# Minibinder design against a Desulfobacteraceae STAS domain-containing protein

The target is a STAS domain-containing protein from Desulfobacteraceae.

Target sequence: MEIIQENTKGVEIFSVKGSLDSNTSTEFETRIYAALESGQRKLILNLEDLEYISSAGIRVMLKTTKDLKRMEGTVVLCALQDYVKEVFDIAGFDGYLNIEKSLEEAMVKI

Starting binder: QSEEEERRREKKLLKRIKKLLKRLLDDEGGSEDEFTEIIFEILDDAAEVLRLRRRRRRRRKRKRQ

In silico complex, binder last:
């Protein structure tokens, strides 16, 4: 797993490459919450290169979404690959998570 | 018929997914392990639904030719 972090116009963008399994999800969560501790409240998770996500990875996304709502901030997921998007749609996660088709659209929404 | 059985199975899976998602989103006091297990069950059911839908799409594609 590789995570690239950058900030653009007050939005913290996490670009995740590879897989979110139990171990890598813990690292991802640590980086997200370090950003929240530093005061970031607008996050984008760019998932265009994410090939696999486990239940542990999804838990991190749901928890982050819930916590940012409490903090009056926002997290937006974007660019889910087709298989992942289909599974999320069937699971109903798109009714709770903020999901956009591309990084461009996520930047507009946020 | 096999297609009819697939549709009944899909309906049962979707109903179970809806129940599990409600538990997940309504339960704020659950442990990390409990949340992860519920999510795993949802994902397993959703993957099966996707498998059934893809089989049905392939059959419809073939018939339209």
């Amino acid at each position: 797993m590789e995570i690239i972090q950058e900030n653009t116009k007050g939005v913290e963008i996490f670009s995740v490459k590879g897989s979110l399994d139990s171990n890598t999800s813990t690292e991802f969560e640590t980086r997200i919450y370090a950003a929240l501790e530093s005061g970031q409240r607008k996050l984008i998770l760019n998932l265009e290169d994410l090939e696999y996500i486990s239940s542990a990875g999804i838990r991190v996304m749901l928890k982050t979404t819930k916590d940012l709502k409490r903090m009056e901030g926002t997290v937006v997921l974007c660019a889910l690959q087709d298989y992942v998007k289909e599974v999320f749609d069937i699971a109903g996660f798109d009714g709770y998570l903020n999901i956009e088709k591309s990084l461009e659209e996520a930047m507009v929404k946020i | 018929q096999s297609e009819e059985e697939e549709r009944r199975r899909e309906k049962k899976l979707l109903k179970r997914i809806k129940k599990l998602l409600k538990r997940l989103l309504d339960d704020e006091g659950g442990s990390e392990d409990e949340f992860t297990e519920i999510i795993f069950e949802i994902l397993d059911d959703a993957a099966e639904v996707l498998r059934l839908r893809r089989r049905r799409r392939r059959r419809r594609k073939r018939k339209r030719q």

All structures and binding outcomes here are computed predictions, not measurements.

## The binder's second helix beside target Ser55

The first design changes the binder's phenylalanine 40 to leucine and leucine 43 to glycine, both in its second helix. Phe40 only grazes target Ser55, while Leu43 rests against target Ser55 and Ile58. The predicted verdict is strongly destabilizing for binding, so the starting binder stays. Leu40 gains contact with target Ser55, but Gly43 hardly reaches either of its former partners. Glycine is the likelier cause, since it removes a hydrophobic side chain and tends to loosen a helix, though neither substitution is tested alone.

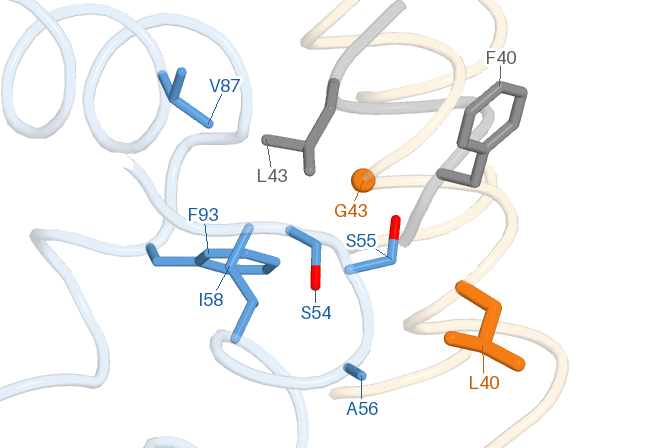
Binder leucine 43 to glycine and phenylalanine 40 to leucine, with old side chains gray, new ones orange, and target residues including Ser55 and Ile58 blue. These views use one predicted model apiece and draw its polar contacts as dashes; the description keeps to bonds found in a majority of the models.

The next design changes binder threonine 36 to leucine and alanine 47 to lysine. Thr36 lies against target Ser55, and Ala47 just brushes target Tyr83. With this pair, predicted binding comes out stronger than for the starting binder, and both substitutions are carried forward. Leu36 settles against target Ala56 and Arg59, while Lys47 only skims target Tyr83 and Val87. Leucine suits a helix better than threonine and can cover the nonpolar stem of an arginine. That may explain the gain, although a contribution from Lys47 cannot be excluded.

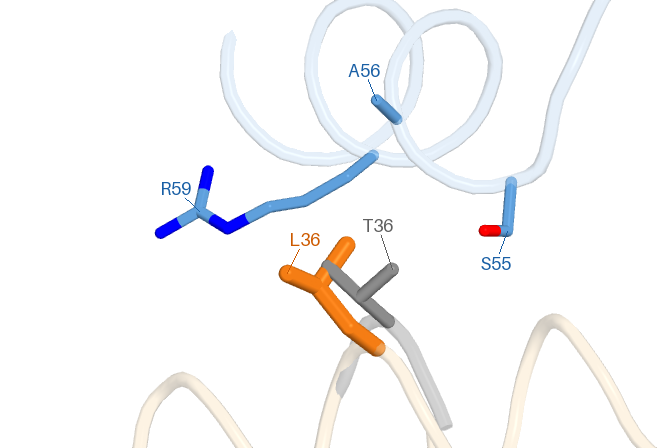
Binder threonine 36 to leucine, with target Ser55, Ala56 and Arg59.

## The surfaces around target Ala91 and Arg59

Binder isoleucine 17 to leucine and isoleucine 42 to leucine alter one position in each helix. Both isoleucines contact target Ala91, and Ile42 also meets target Phe93. The pair is predicted to be affinity-reducing relative to the best design so far and is dropped. Leu17 shifts to target Ile90, Leu42 keeps only target Phe93, and binder Arg57 loses a salt bridge to target Glu86. Hydrophobicity hardly changes, so side-chain shape probably matters around the target's small Ala91.

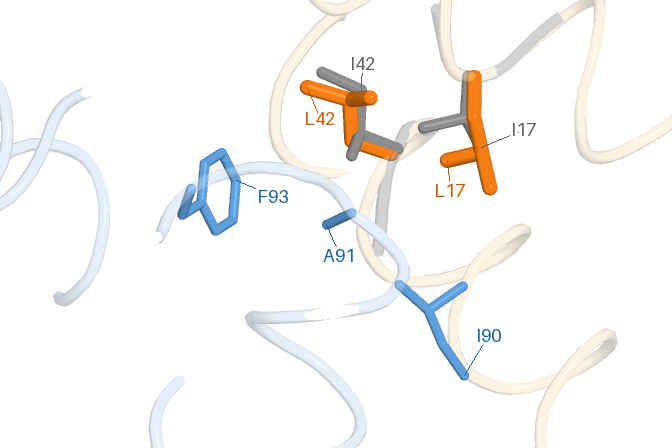
Binder isoleucine 42 to leucine and isoleucine 17 to leucine, with target Ile90, Ala91 and Phe93.

Another design changes binder leucine 36 to methionine and phenylalanine 40 to leucine. Leu36 sits against target Ala56 and Arg59, and Phe40 lightly touches target Ser55. With these substitutions, modelled binding weakens, and neither is kept. Met36 retains both partners, and both new residues contact target Ser55, so the contacts do not explain the decline. One possibility is the cost of holding a flexible methionine still.

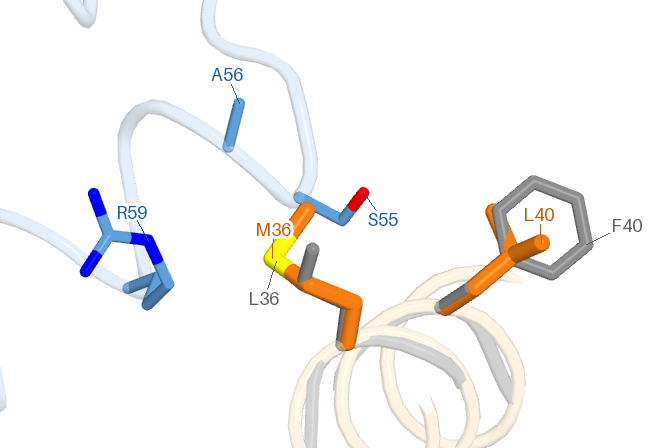
Binder leucine 36 to methionine and phenylalanine 40 to leucine, with target Ser55, Ala56 and Arg59.

In the binder's first helix, isoleucine 17 to valine comes with leucine 24 to phenylalanine. Ile17 contacts target Ala91, while Leu24 lies at the fringe of target Leu62 and Phe93. The pair is expected to weaken the complex greatly and is set aside. Val17 still meets target Ala91, and Phe24 now rests on target Leu62, so no lost partner accounts for the result. Shrinking one side chain while enlarging another may disturb how the binder's helices fit together.

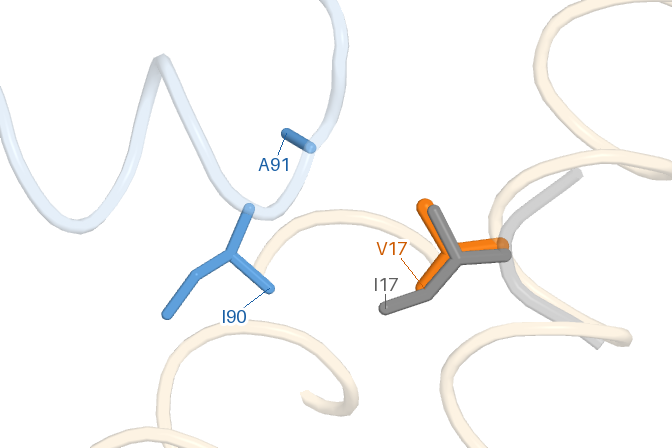
Binder isoleucine 17 to valine, with target Ile90 and Ala91.

Next come binder glutamate 32 to serine and phenylalanine 40 to tyrosine. Glu32 lies along target Arg59 and forms a salt bridge with it, while Phe40 grazes target Ser55. The combination is computed to be about neutral for binding, and the best design so far stands. Ser32 scarcely reaches target Arg59, while binder Tyr40 and Leu36 both gain contact with target Ser55. Either the salt bridge is worth little, as is common for exposed ion pairs, or the new packing offsets its loss.

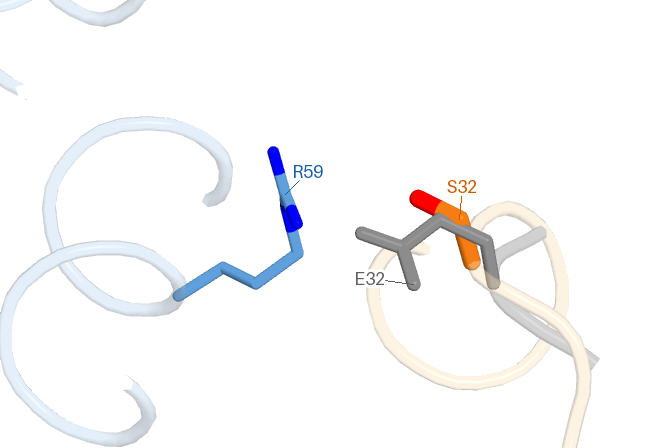
Binder glutamate 32 to serine, with target Arg59.

## The hydrophobic center and its charged edges

Binder isoleucine 39 to methionine and leucine 43 to valine change the middle of the interface. Both original residues contact target Ser55 and Ile58, and Ile39 also reaches target Arg59 and Leu62. The computed verdict is strongly destabilizing for binding, and the design is dropped. Met39 now meets target Leu62 and Phe93, and Val43 meets target Ile58 and Phe93. Neither holds target Ser55, and binder Glu32 loses its salt bridge. The inference is that these positions need a particular shape as well as nonpolar character.

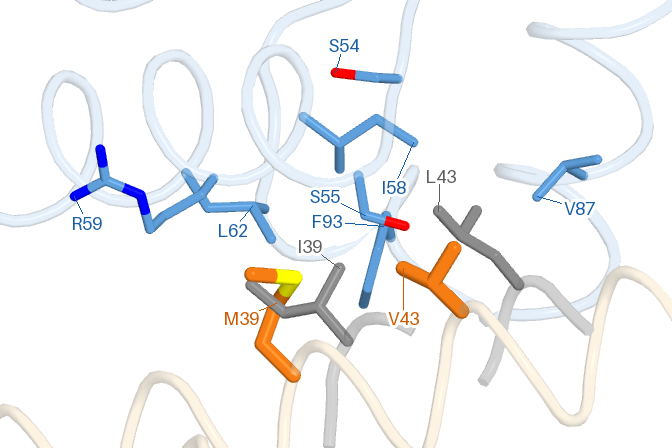
Binder isoleucine 39 to methionine and leucine 43 to valine, with target Ser55, Ile58, Arg59, Leu62 and Phe93.

The following design changes binder glutamate 32 to glycine and leucine 50 to glutamate. Glu32 pairs with target Arg59, and Leu50 lies among target Tyr83, Glu86 and Ile90. Predicted binding comes out far weaker than for the best design so far, which stays. Gly32 has no lasting target contact. Glu50 keeps the leucine's neighbors but brings a negative charge close to target Glu86, which loses its salt bridge with binder Arg54. Repulsion is a plausible cause, and glycine may also fray the helix.

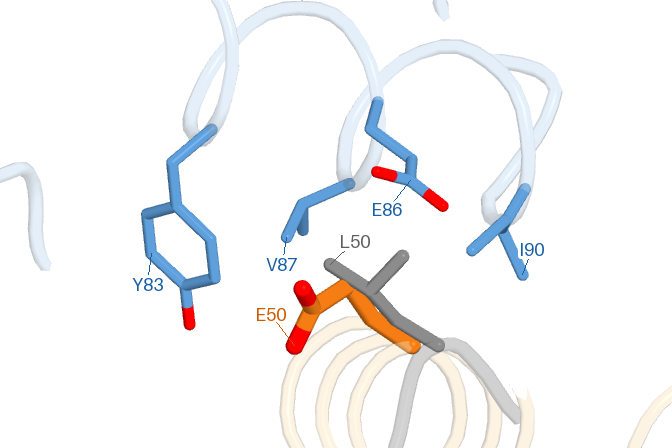
Binder leucine 50 to glutamate, with target Tyr83, Glu86, Val87 and Ile90.

Binder isoleucine 17 to leucine is then paired with arginine 53 to aspartate. Ile17 rests on target Ala91, and Arg53 makes only glancing contact with target Ile90. The pair is predicted to be sharply affinity-reducing and is not kept. No reliable bound arrangement emerges, so the new contacts are unknown. Asp53 may bring an unwelcome negative charge toward target Glu86, adding to any cost of reshaping binder position 17.

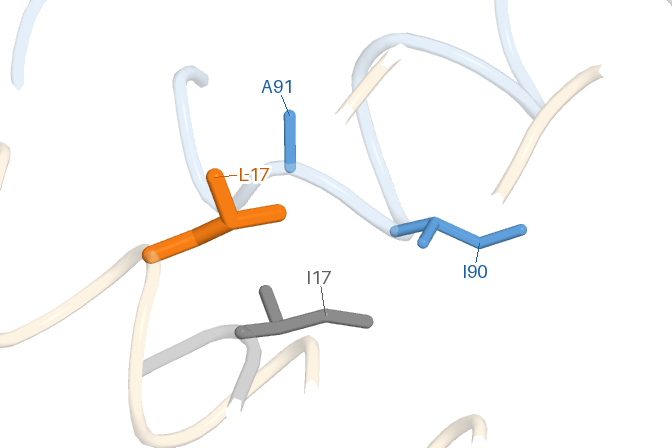
Binder isoleucine 17 to leucine, with target Ile90 and Ala91.

Another design changes binder leucine 25 to asparagine and alanine 46 to proline. Leu25 contacts target Tyr96, and Ala46 fits against target Ile90 and Ala91. With these substitutions, modelled binding weakens greatly, and both are discarded. The binder cannot be placed on the target with confidence. Proline lacks the backbone hydrogen bond donor a helix needs and probably distorts the second helix, while polar asparagine is a poor replacement for leucine against an aromatic ring.

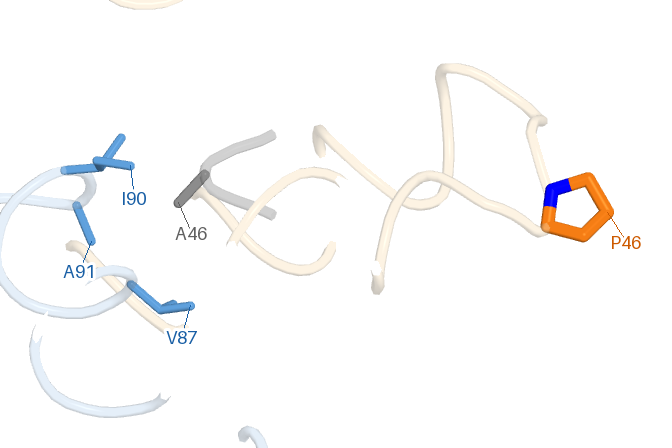
Binder alanine 46 to proline, overlaid on the earlier design's pose, with target Val87, Ile90 and Ala91.

Binder glutamate 32 to tryptophan comes with isoleucine 42 to tyrosine. Glu32 pairs with target Arg59, and Ile42 contacts target Ala91 and Phe93. These substitutions are expected to weaken the complex severely, so the best design so far is unchanged. The modelled placement is too uncertain to show contacts. Tyrosine may be too large and polar for the space that Ile42 fills, though the bulky tryptophan could also contribute.

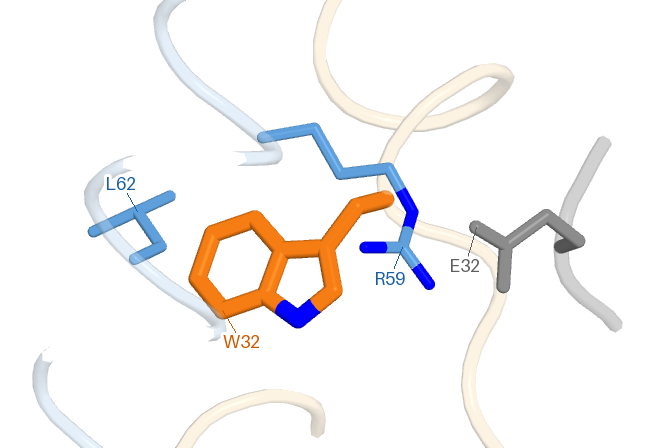
Binder glutamate 32 to tryptophan, overlaid on the earlier design's pose, with target Arg59 and Leu62.

## The rim near target Ser55 and Ile90

The next design changes binder glycine 30 to leucine and phenylalanine 40 to aspartate. Gly30, in the loop between the helices, has no consistent target contact, and Phe40 only brushes target Ser55. The pair is predicted to be favorable for binding, and both substitutions are carried forward alongside Leu36 and Lys47. Asp40 forms a hydrogen bond to target Ser55, while Leu30 stays off the target. Packing also shifts: binder Phe35 replaces Ile39 against target Leu62, Leu36 gains target Ser55, and Ile42 loses target Phe93. A carboxylate is a natural partner for a serine hydroxyl and may explain the gain, but Leu30 could also act through the loop's shape.

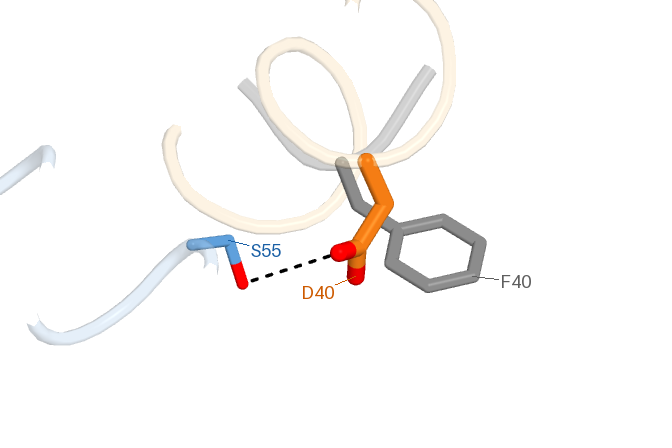
Binder phenylalanine 40 to aspartate, with target Ser55.

Farther along the binder's second helix, lysine 47 to tyrosine accompanies valine 49 to phenylalanine. Lys47 skims target Tyr83 and Val87, and Val49 rests on target Ile90. The predicted verdict is destabilizing for binding, and neither is kept. Tyr47 contacts target Val87 and Phe49 keeps target Ile90, but binder Ala46 loses target Ala91 and binder Leu50 loses target Tyr83. The larger rings may prop the helix away from the surface.

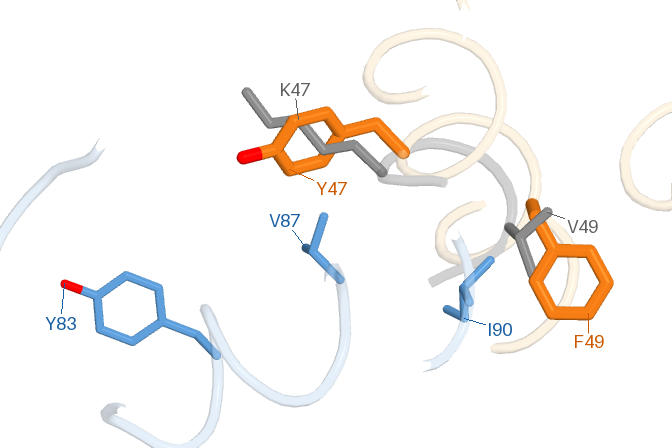
Binder lysine 47 to tyrosine and valine 49 to phenylalanine, with target Tyr83, Val87 and Ile90.

## The binder's periphery and the site at target Ile58

Glutamine 1 to proline and arginine 60 to alanine alter the two ends of the binder, where neither residue holds a target contact. Computed binding comes out about equal to that of the best design so far, which is retained. The new residues also stay clear of the target, which probably explains the tolerance, although binder Lys47 gains contact with target Val87.

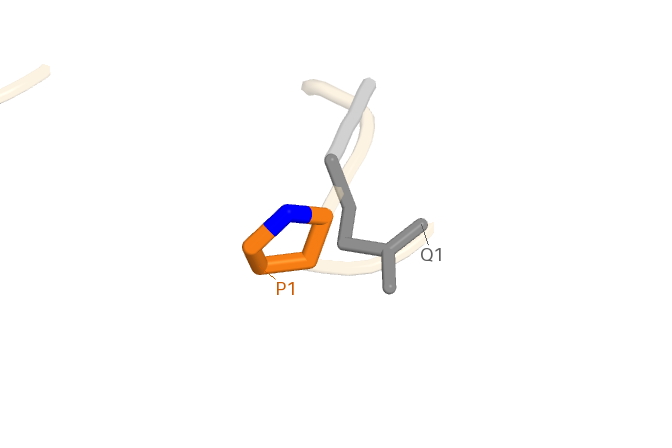
Binder glutamine 1 to proline, with no target residue close enough to draw.

The following design changes binder isoleucine 39 to histidine and alanine 46 to phenylalanine. Ile39 contacts target Ser55, Ile58 and Arg59, while Ala46 sits against target Ile90 and Ala91. The pair is predicted to be strongly affinity-reducing and is dropped. There is no dependable model of this complex to inspect. Histidine would put a polar ring into a largely nonpolar site, and phenylalanine probably needs much more room than alanine leaves. Either could be responsible.

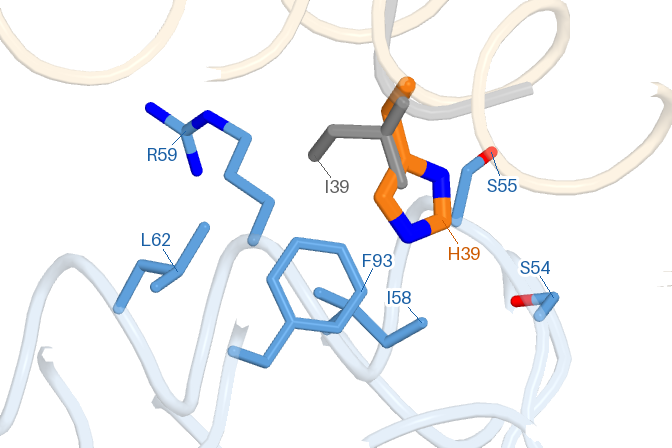
Binder isoleucine 39 to histidine, overlaid on the earlier design's pose, with target Ser55, Ile58, Arg59, Leu62 and Phe93.

Binder aspartate 33 to alanine is combined with isoleucine 39 to leucine. Asp33 has no regular partner on the target, whereas Ile39 meets target Ser55, Ile58 and Arg59. With this pair, predicted binding holds steady, and neither is adopted. Leu39 keeps those partners and, along with binder Leu43, gains target Phe93. Leucine appears to fill the site about as well as isoleucine.

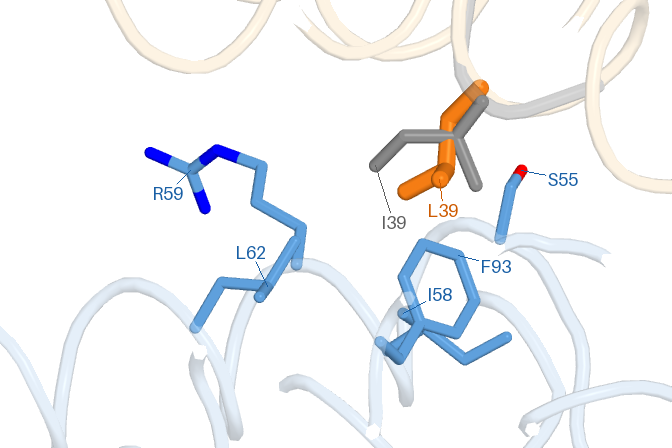
Binder isoleucine 39 to leucine, with target Ser55, Ile58, Arg59, Leu62 and Phe93.

Binder isoleucine 39 to leucine also appears with aspartate 26 to tyrosine. Asp26, in the first helix, does not engage the target, and Ile39 again starts against target Ser55, Ile58 and Arg59. The design is expected to leave the strength of the complex about unchanged and is not carried forward. Tyr26 finds no partner, while binder Leu39 and Leu43 again reach target Phe93. That extra contact seems to bring no net benefit.

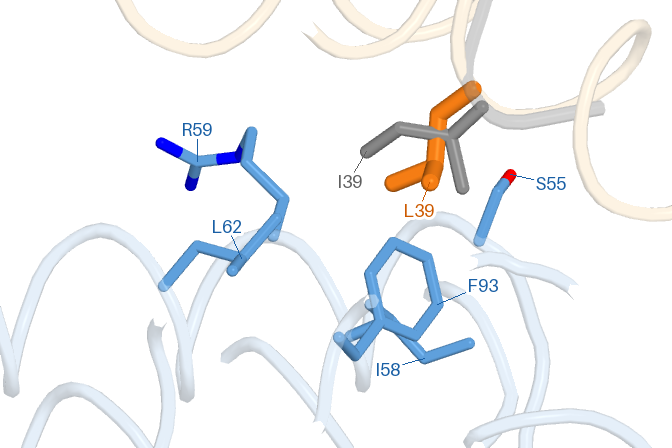
Binder isoleucine 39 to leucine, among target Ser55, Ile58, Arg59, Leu62 and Phe93.

Binder glutamate 34 to glutamine and arginine 62 to alanine remove charges from second-helix positions that lack lasting target contacts. The pair is modelled as neutral for binding, and the best design so far stands. Neither replacement engages the target, which suggests that these charges play little part in recognition.

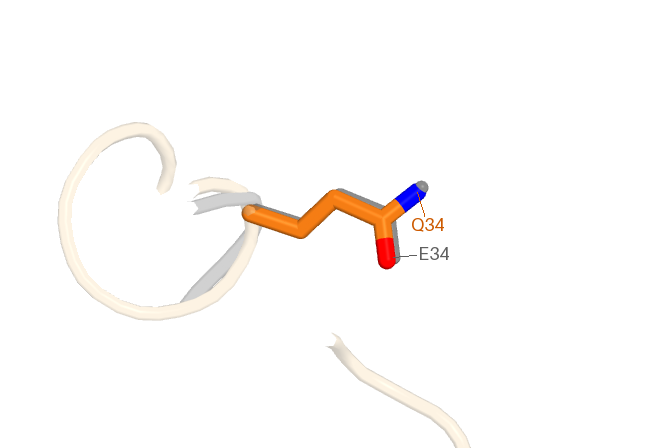
Binder glutamate 34 to glutamine, with no target residue near enough to show.

Another design joins binder glutamate 32 to aspartate with isoleucine 39 to leucine. In the best design so far, Glu32 lies against target Arg59 without a salt bridge, and Ile39 contacts target Ser55, Ile58 and Arg59. The predicted verdict is neutral for binding, so neither is kept. Asp32 forms a salt bridge with target Arg59, binder Glu28 forms one with target Lys66, and binder Leu39, Ile42 and Leu43 all gain target Phe93. The new ion pairs may do little more than repay the cost of shedding water.

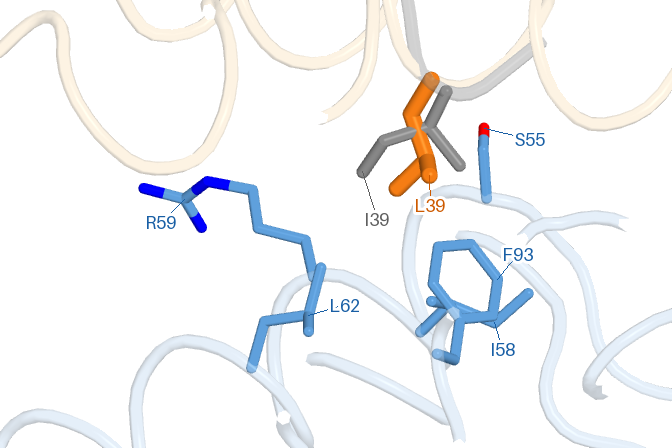
Binder isoleucine 39 to leucine, beside target Ser55, Ile58, Arg59, Leu62 and Phe93.

## The whole interface

The best design overall carries glycine 30 to leucine, threonine 36 to leucine, phenylalanine 40 to aspartate and alanine 47 to lysine. It is predicted to bind better than the starting binder, and its interface is modelled with confidence.

Final binder: QSEEEERRREKKLLKRIKKLLKRLLDDEGLSEDEFLEIIDEILDDAKEVLRLRRRRRRRRKRKRQ

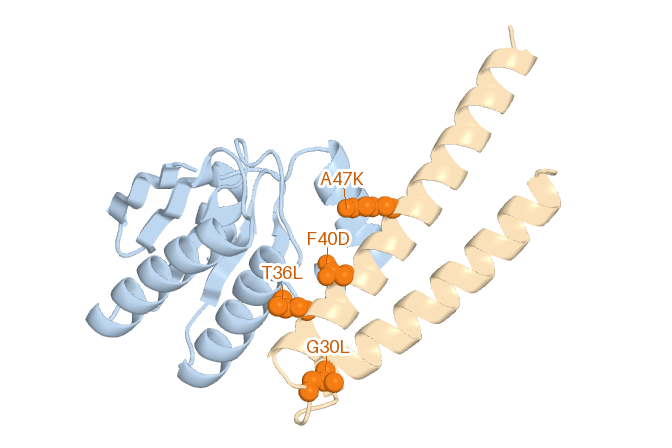
The whole final complex, with the target pale blue, the binder pale orange, and side chains that differ from the start as orange spheres.

The predictions favor a closely fitted, mostly aliphatic binder face. Binder Ile39 and Leu43 cover target Ser55 and Ile58, with leucine also accepted at position 39. Binder Ile17, Ile42 and the small Ala46 surround target Ala91, while binder Val49 and Leu50 cover target Ile90. Binder Leu21, Leu25 and Phe35 extend the face to target Phe93, Tyr96 and Leu62, respectively, though positions 21 and 35 are never varied.

At the rim, the predictions favor binder Leu36 against target Arg59 and a hydrogen bond acceptor, binder Asp40, beside target Ser55. Each arrives with a second substitution, Lys47 or Leu30, whose share of the gain is unknown. Binder Arg54 complements target Glu86, whereas a salt bridge from binder position 32 appears optional.

Because every design changes two residues, the cautions are inferences too. The predictions favor keeping glycine and proline out of the binder's contacting helix, large rings away from its positions 42, 46 and 49, polar side chains off its hydrophobic face, and negative charge away from target Glu86.